# Fitting a nanobody to a Cobetia AraC/XylS-type protein

An arginine projects from a helix of the target, an HTH araC/xylS-type domain-containing protein from Cobetia, at a site it shares with hydrophobic side chains and polar loops. Every structure and binding outcome here is a computer prediction, and none is a measurement.

Target sequence: MISECLAARPAQTDAGERHPPRETADWKETLEDWIHNGEVAYQSQAEIAARLGMSVRQLQRRYRDAYGQTMTQDLRRRQLVRAAHLLQDRNVTVEAAAEMAGYRSAANFATAFRRQFGVPPSQRPVIDNSAV

Starting nanobody: EVQLVESGGGLVQAGESLRLSCAASGSTSGIDYWGWYRQPPGKQREGVAAILSNGRTHYAESVKGRFAISKANAKNTVYLQMNSLRPEDTAVYYCKVLRGFSFYWGQGTQVTVSS

Structure prediction before any mutation:
Amino acid sequence: MISECLAARPAQTDAGERHPPRETADWKETLEDWIHNGEVAYQSQAEIAARLGMSVRQLQRRYRDAYGQTMTQDLRRRQLVRAAHLLQDRNVTVEAAAEMAGYRSAANFATAFRRQFGVPPSQRPVIDNSAV
Amino acid sequence: EVQLVESGGGLVQAGESLRLSCAASGSTSGIDYWGWYRQPPGKQREGVAAILSNGRTHYAESVKGRFAISKANAKNTVYLQMNSLRPEDTAVYYCKVLRGFSFYWGQGTQVTVSS
């Protein structure tokens, strides 16, 4: 689950890795579909790995190789993009956007948001969104 | 994909109530934001109310105390109860949901409030 990962919880590790590697293209497209459609928003990386038929260590390694950054970092980045789009709705408070991005602290959210977008979430920056 | 159908709009007199519905169908797992928006004649679309998966609700100042957003747990349907309607509430009302990283919009339902 992204919020569990973003809350800086320790990564879960399967005891004894024995899952065979899956075809790299198949797992990546499957995972992208799941992330894009919100199907894994509340699942741990261990749960996602199990659904893909691999250990969490295999998933994390393959993710880093394919994306150039850790799965934790990239999912956090994606959740902050999502929060920025939510903040375009003036009915959504900064606190609500933080909760939706998996942060328990609005201050931690604001720090991460500023690091990624260069401005605090209260400025509600317009983020280009090519979804539909 | 998600499809949204708004219903419940119509012509009412000031002071009356109306209940809008937005039914979601298709791939609805993973929706965690439901919002109502409106576009008054000649104006830009504006946010009205929203409900999040944690149950927290949000309202525009102009509708607080008059409108209530709710969600039916088993029906993939969000509602907007609109009480004490005013002529300035006249607009096309739209439903919007967030699933994953995509927002989906309904086609809108007309609400007209006459004096």
């Amino acid at each position: 689950m992204i919020s569990e990962c973003l809350a800086a919880r320790p990564a879960q590790t399967d005891a004894g890795e024995r899952h065979p590697p899956r075809e790299t293209a198949d797992w990546k497209e499957t995972l992208e579909d799941w992330i894009h459609n919100g199907e894994v928003a509340y699942q741990s990386q261990a749960e996602i790995a199990a659904r893909l038929g691999m250990s969490v260590r295999q998933l994390q390694r393959r993710y880093r190789d394919a994306y150039g950054q850790t799965m934790t970092q990239d999912l956090r980045r994606r959740q902050l993009v999502r929060a920025a789009h939510l903040l375009q709705d003036r009915n959504v408070t900064v606190e609500a956007a933080a909760e939706m991005a998996g942060y328990r602290s609005a201050a931690n959210f604001a720090t991460a948001f500023r690091r990624q977008f260069g401005v605090p979430p209260s400025q509600r920056p317009v983020i280009d969104n090519s979804a539909v | 994909e998600v499809q949204l159908v708004e219903s419940g709009g119509g012509l009412v007199q000031a002071g009356e109530s109306l209940r809008l519905s937005c039914a979601a169908s298709g791939s609805t797992s993973g929706i965690d934001y439901w919002g109502w928006y409106r576009q008054p004649p000649g104006k830009q679309r504006e946010g009205v109310a929203a409900i999040l998966s944690n149950g927290r609700t949000h309202y525009a100042e102009s509708v607080k105390g008059r409108f209530a957003i709710s969600k039916a747990n088993a029906k993939n349907t969000v509602y907007l109860q609109m009480n004490s309607l005013r002529p300035e509430d006249t607009a096309v009302y739209y439903c919007k949901v967030l699933r994953g990283f995509s927002f989906y919009w309904g086609q809108g339902t007309q609400v007209t409030v006459s004096s």

Numbering is sequential along each chain and follows no antibody scheme. At the start, the binder's CDR1 loop meets target Y42, R82, L86 and M100, while CDR2 lies against target A96, E99 and M100. CDR3 spans the target's I35–E39 stretch and the helix carrying R82. Each mutant is made from the best design so far, called the template, and all substitutions are in the binder.

## 1. S29E/F103Q

Problem: What does S29E/F103Q, in CDR1 and CDR3, do?

Solution: Predicted binding is essentially unchanged, and the template stays. S29 only grazes target N37 and E39, and E29 finds no stable partner. Q103 gives up F103's packing against target H85 and L86, which suggests that contact is dispensable.

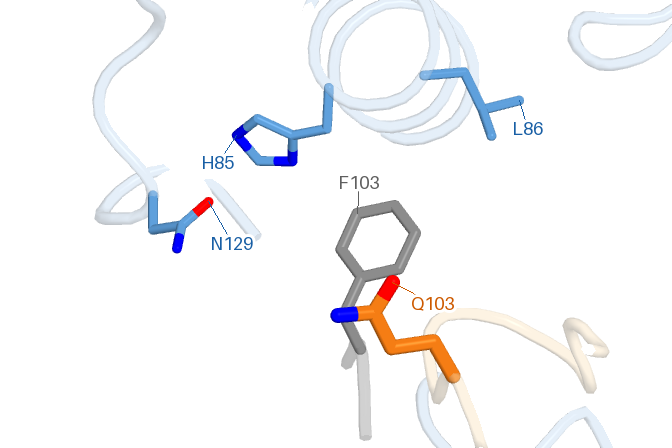
F103Q is shown with the old side chain gray, the new one orange, and target H85, L86 and N129 blue. These views use one predicted model apiece and draw its polar contacts as dashes; the text counts only contacts that most of the models share.

## 2. D32Y/R99L

Problem: How does D32Y/R99L, removing charges from CDR1 and CDR3, fare?

Solution: It is predicted to diminish binding. D32 hydrogen-bonds to target Y42 and forms a salt bridge with target R82, while R99 engages the target's N37 backbone and E39. Neither replacement can form a salt bridge, which may explain why the mutant cannot be placed reliably.

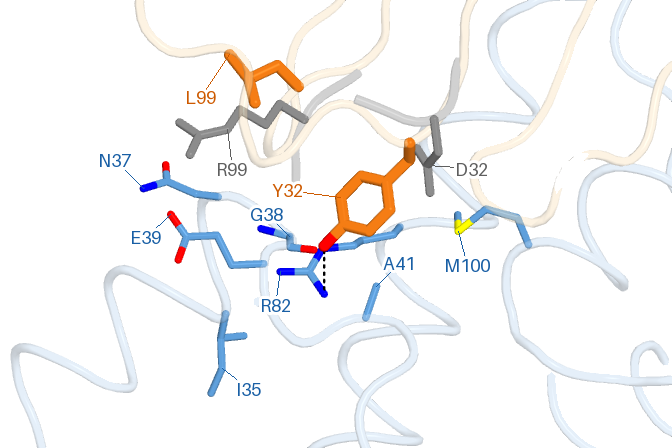
D32Y/R99L appears with target residues including N37, E39 and R82.

## 3. S102R

Problem: Does adding a charge to CDR3 with S102R matter?

Solution: Modelled binding stays about level, so the substitution is set aside. Neither serine nor arginine holds a lasting contact with the target.

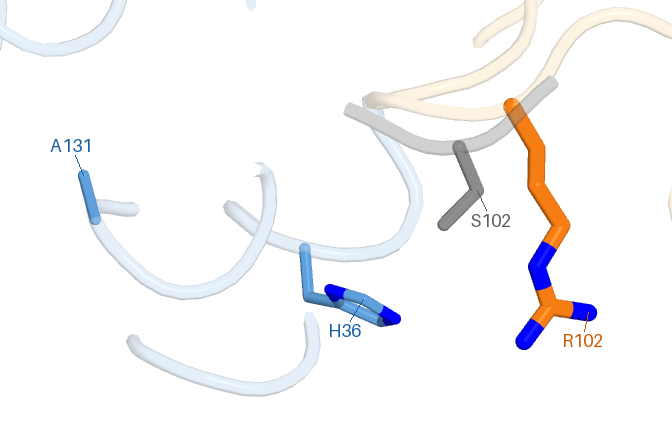
S102R is drawn with target H36 and A131.

## 4. R56Y

Problem: What follows when R56Y puts a ring in CDR2?

Solution: Predicted binding hardly moves, and the template stands. A salt bridge with target E99 gives way to packing against target A96. Binder L52 and G100 gain contacts while F101 loses one, so the changes may cancel.

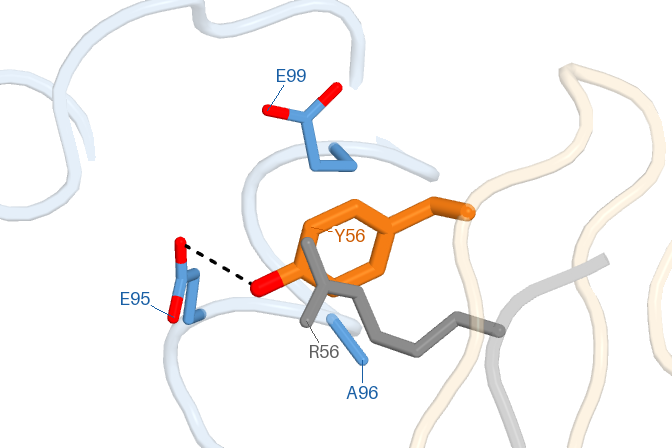
R56Y is shown with target E95, A96 and E99.

## 5. Y33K

Problem: What is the effect of Y33K in CDR1?

Solution: This substitution is predicted to diminish binding sharply, leaving no dependable pose. Y33 rests against target L86 and M100, a hydrophobic surface that probably suits an aromatic ring much better than a charged amine.

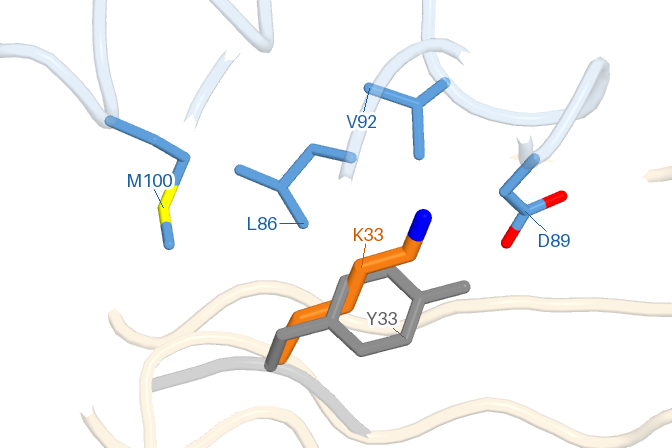
Y33K is laid onto the template's pose beside target L86, D89, V92 and M100.

## 6. L98Y/R99K

Problem: How does the CDR3 pair L98Y/R99K compare with the template?

Solution: It is predicted to boost binding and becomes the template. L98 merely brushes target R82, whereas Y98 lies against target R82, H85 and L86 and hydrogen-bonds to H85 and the R82 backbone. K99 keeps the contacts with target N37, though here it lacks the salt bridge to target E39. Tyrosine's ring and hydroxyl offer a plausible explanation, but neither substitution is tested alone.

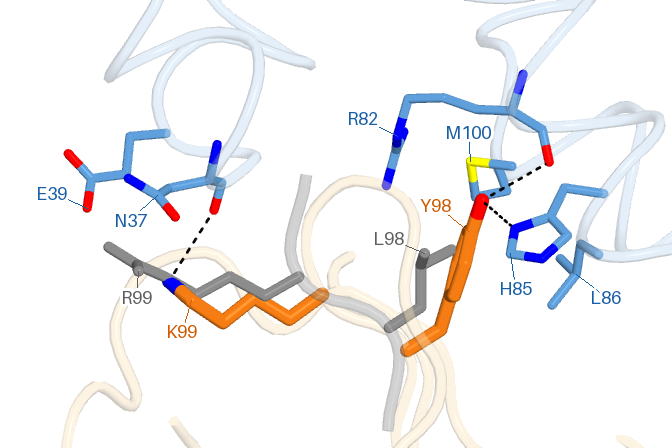
L98Y/R99K appears with target residues including N37, R82, H85 and L86.

## 7. K96P/K99L

Problem: What happens when K96P/K99L replaces both CDR3 lysines?

Solution: Binding is predicted to diminish greatly, and no reliable pose emerges. K96 forms a salt bridge with target D89, and K99 hydrogen-bonds to the target's N37 backbone. The new side chains can do neither, and proline may also distort the base of the loop.

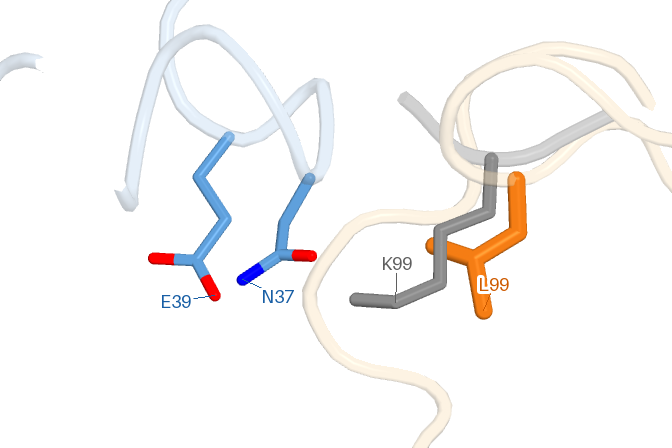
K99L is drawn with target N37 and E39.

## 8. Y33D/S53N

Problem: Where does Y33D/S53N, in CDR1 and CDR2, lead?

Solution: The pair is predicted to diminish binding severely, with no credible placement. In this template Y33 touches target L86 and V92, and S53 hydrogen-bonds to target Y42. As with Y33K, a charge beside hydrophobic residues is a likely cause, although S53N may contribute.

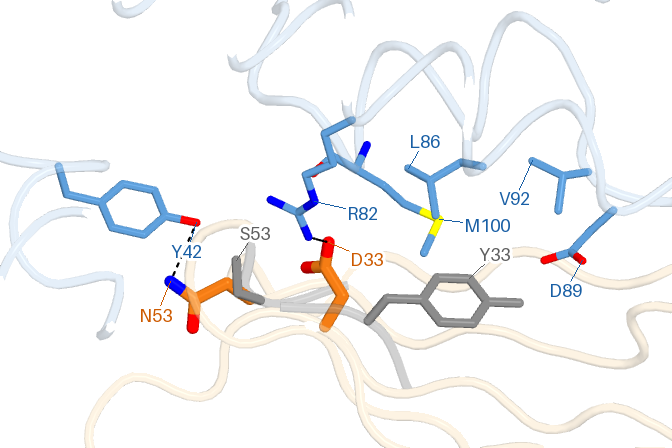
Y33D/S53N is shown with target residues including Y42, L86 and V92.

## 9. G30L/K96Y

Problem: What do the bulkier side chains of G30L/K96Y bring to CDR1 and CDR3?

Solution: They are predicted to diminish binding steeply, and the pose becomes uncertain. G30 only skims target G38, but K96 pairs with target D89. Losing that salt bridge may be responsible, as may losing glycine's flexibility.

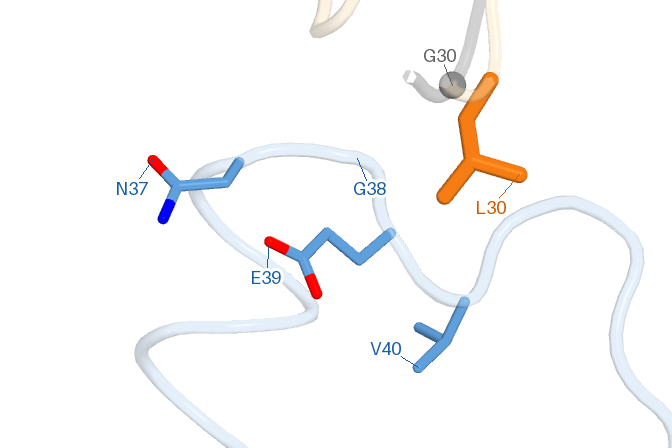
G30L appears with target N37, G38, E39 and V40.

## 10. F101Q

Problem: How does F101Q, exchanging a CDR3 ring for an amide, turn out?

Solution: It is predicted to boost binding greatly and is carried forward as the template. F101 contacts target I35, H36, V81, R82, H85 and V132, whereas Q101 settles against target H36 with a backbone-to-backbone hydrogen bond. Elsewhere, binder Y33 leaves target L86, meets target M100 and hydrogen-bonds to the side chain and backbone of target N91. Removing the ring may let the whole nanobody seat more favorably.

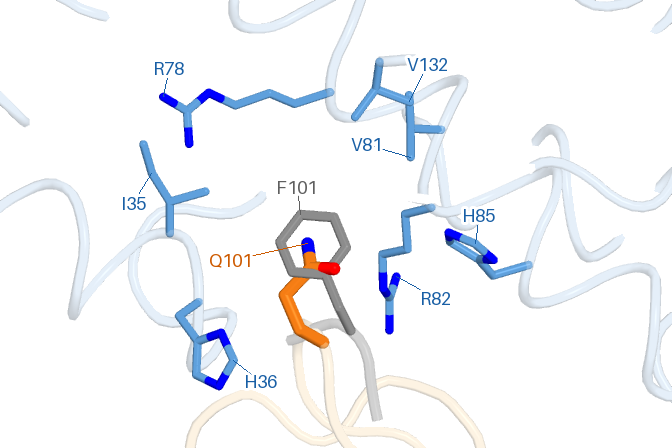
F101Q is drawn with target residues including I35, H36, V81 and R82.

## 11. Y33G/L52R

Problem: What comes of Y33G/L52R, in CDR1 and CDR2?

Solution: This mutant is predicted to diminish binding drastically and has no trustworthy pose. Glycine cannot reproduce Y33's bonds to target N91 or its packing against target V92 and M100. Arginine adds a charge where L52 nestles against target A96, E99 and M100. Their effects cannot be separated.

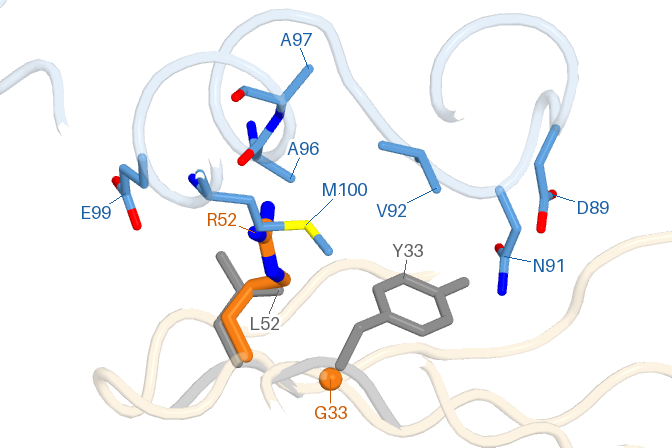
Y33G/L52R is laid onto the template's pose near target N91, V92, A96, E99 and M100.

## 12. S53L/N54Y

Problem: What does S53L/N54Y, enlarging adjacent CDR2 residues, do?

Solution: The pair is predicted to boost binding, giving a new template. S53 has no stable contact by now, and N54 hydrogen-bonds to target E99. Both L53 and Y54 press against target Y42, as binder D32 now does too. Covering that aromatic ring seems to outweigh the lost hydrogen bond.

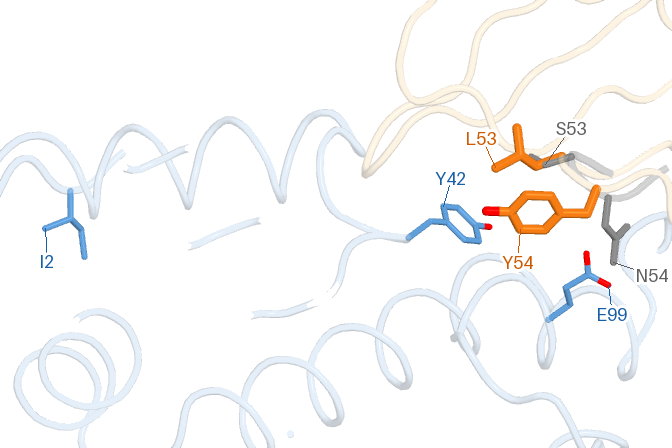
S53L/N54Y is shown with target I2, Y42 and E99.

## 13. Y33W/L53D

Problem: How does Y33W/L53D, in CDR1 and CDR2, perform?

Solution: Predicted binding diminishes dramatically, and the mutant cannot be placed with confidence. Tryptophan lacks the hydroxyl of Y33, which bonds to target N91, and aspartate puts a charge where L53 covers target Y42. Either could disturb the fit.

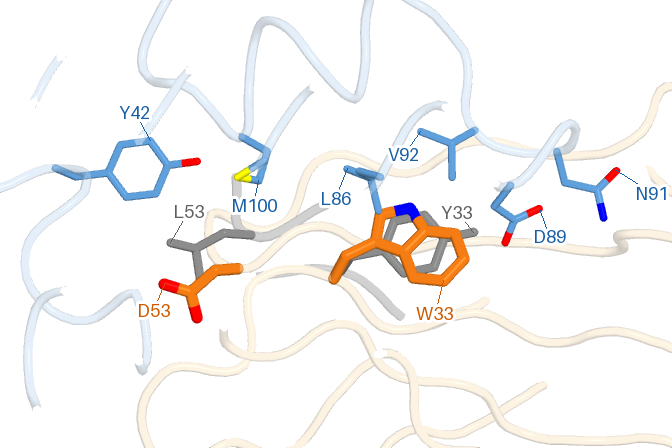
Y33W/L53D appears with target residues including Y42, N91, V92 and M100.

## 14. K96H

Problem: What difference does K96H make at the base of CDR3?

Solution: On its own, it is predicted to diminish binding heavily, leaving the pose unresolved. Histidine is shorter than lysine and mostly uncharged at neutral pH, so it probably cannot sustain the salt bridge to target D89. That reading also fits the mutants containing K96P and K96Y.

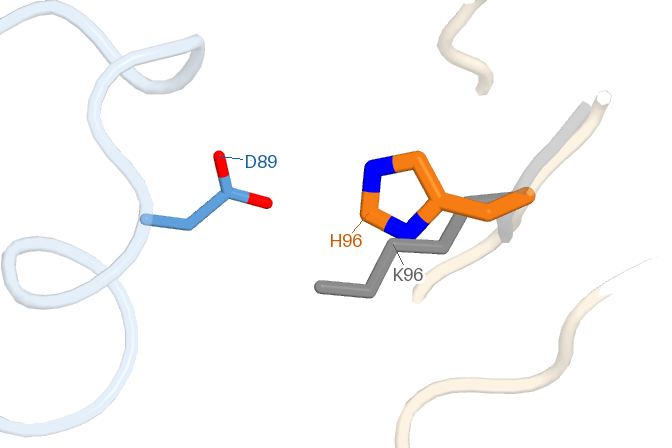
K96H is laid onto the template's pose beside target D89.

## 15. R56Y/Y98F

Problem: What results from R56Y/Y98F, in CDR2 and CDR3?

Solution: The combination is predicted to diminish binding. Y56 trades the salt bridge with target E99 for packing. Y98 now hydrogen-bonds to target D89, a bond F98 loses while lying against target R82, H85 and L86. The pose shifts, and binder Y33 loses its bonds to target N91. Since R56Y alone is neutral on an earlier template, the missing hydroxyl is the likelier cause.

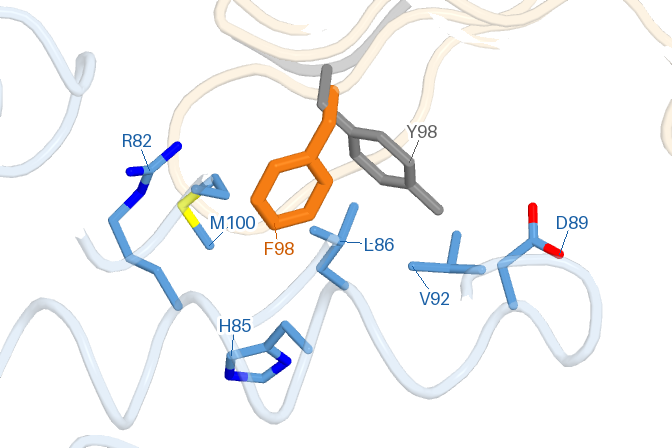
Y98F is drawn with target residues including R82, H85, L86 and D89.

## 16. Y33W/Q101F

Problem: What happens with Y33W/Q101F, which enlarges a CDR1 ring and restores one in CDR3?

Solution: Binding is predicted to diminish. W33 sits against target L86, V92 and A96, and F101 regains broad packing around target I35 and R82. However, the hydrogen bonds to target N91 vanish, both from position 33 and from the backbones of binder framework residues W36 and A49. The added packing apparently fails to compensate.

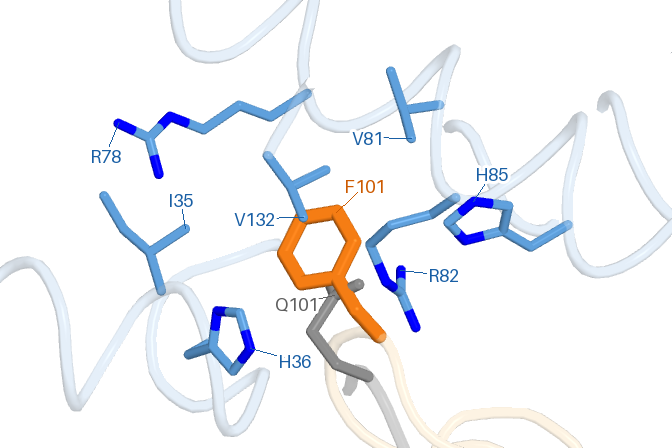
Q101F is shown with target residues including I35, H36, R82 and V132.

## 17. H58Y/Q101F

Problem: How does H58Y/Q101F, in CDR2 and CDR3, compare?

Solution: It is predicted to diminish binding strongly. H58 touches target T93, whereas Y58 meets target A96. F101 again packs widely, and binder Y33, though unchanged, loses its bonds to target N91. This mirrors F101Q and points toward phenylalanine, but H58Y may share the blame.

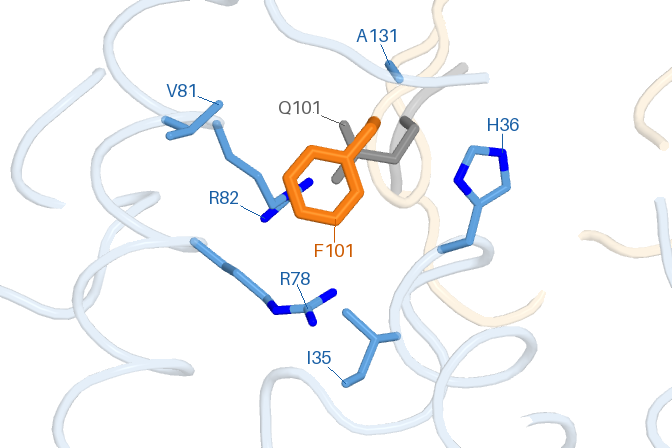
Q101F appears with target residues including I35, H36, R82 and A131.

## What this target wants

The best design is mutant 12, which carries S53L/N54Y/L98Y/R99K/F101Q and is predicted to bind far better than the starting nanobody.

Final sequence: EVQLVESGGGLVQAGESLRLSCAASGSTSGIDYWGWYRQPPGKQREGVAAILLYGRTHYAESVKGRFAISKANAKNTVYLQMNSLRPEDTAVYYCKVYKGQSFYWGQGTQVTVSS

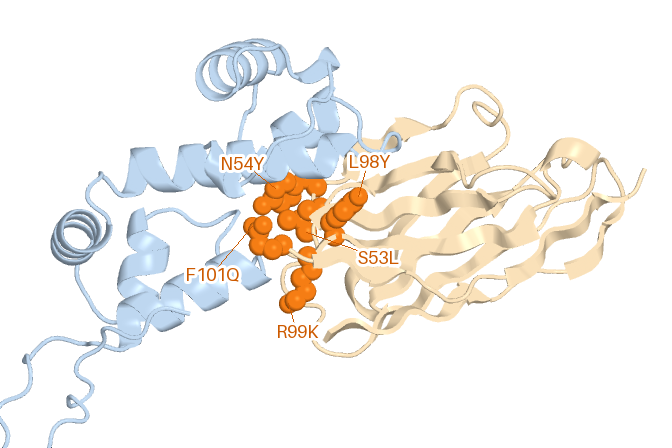
The whole final complex is shown with the target pale blue, the binder pale orange, and side chains that differ from the start as orange spheres.

The predictions favor a binder anchored on the target's D89–V92 loop. Binder position 96 calls for lysine to pair with target D89, and position 33 for tyrosine, which bonds to target N91 while covering target V92 and M100. Tyrosine also appears preferable at binder position 98, where it combines packing against target L86 with a hydrogen bond to target D89. At binder position 101, glutamine is favored over phenylalanine despite touching less of the target.

On the weaker evidence of paired substitutions, the predictions also favor binder D32 opposite target R82, a positive side chain at binder position 99 near target N37 and E39, and hydrophobic or aromatic residues at binder positions 53 and 54 around target Y42. Binder positions 29, 56, 102 and 103 tolerate the changes tried on the starting design. The things to avoid are replacing binder Y33 or K96, stripping the charges from positions 32 and 99, and adding ring packing at the expense of hydrogen bonds to target N91.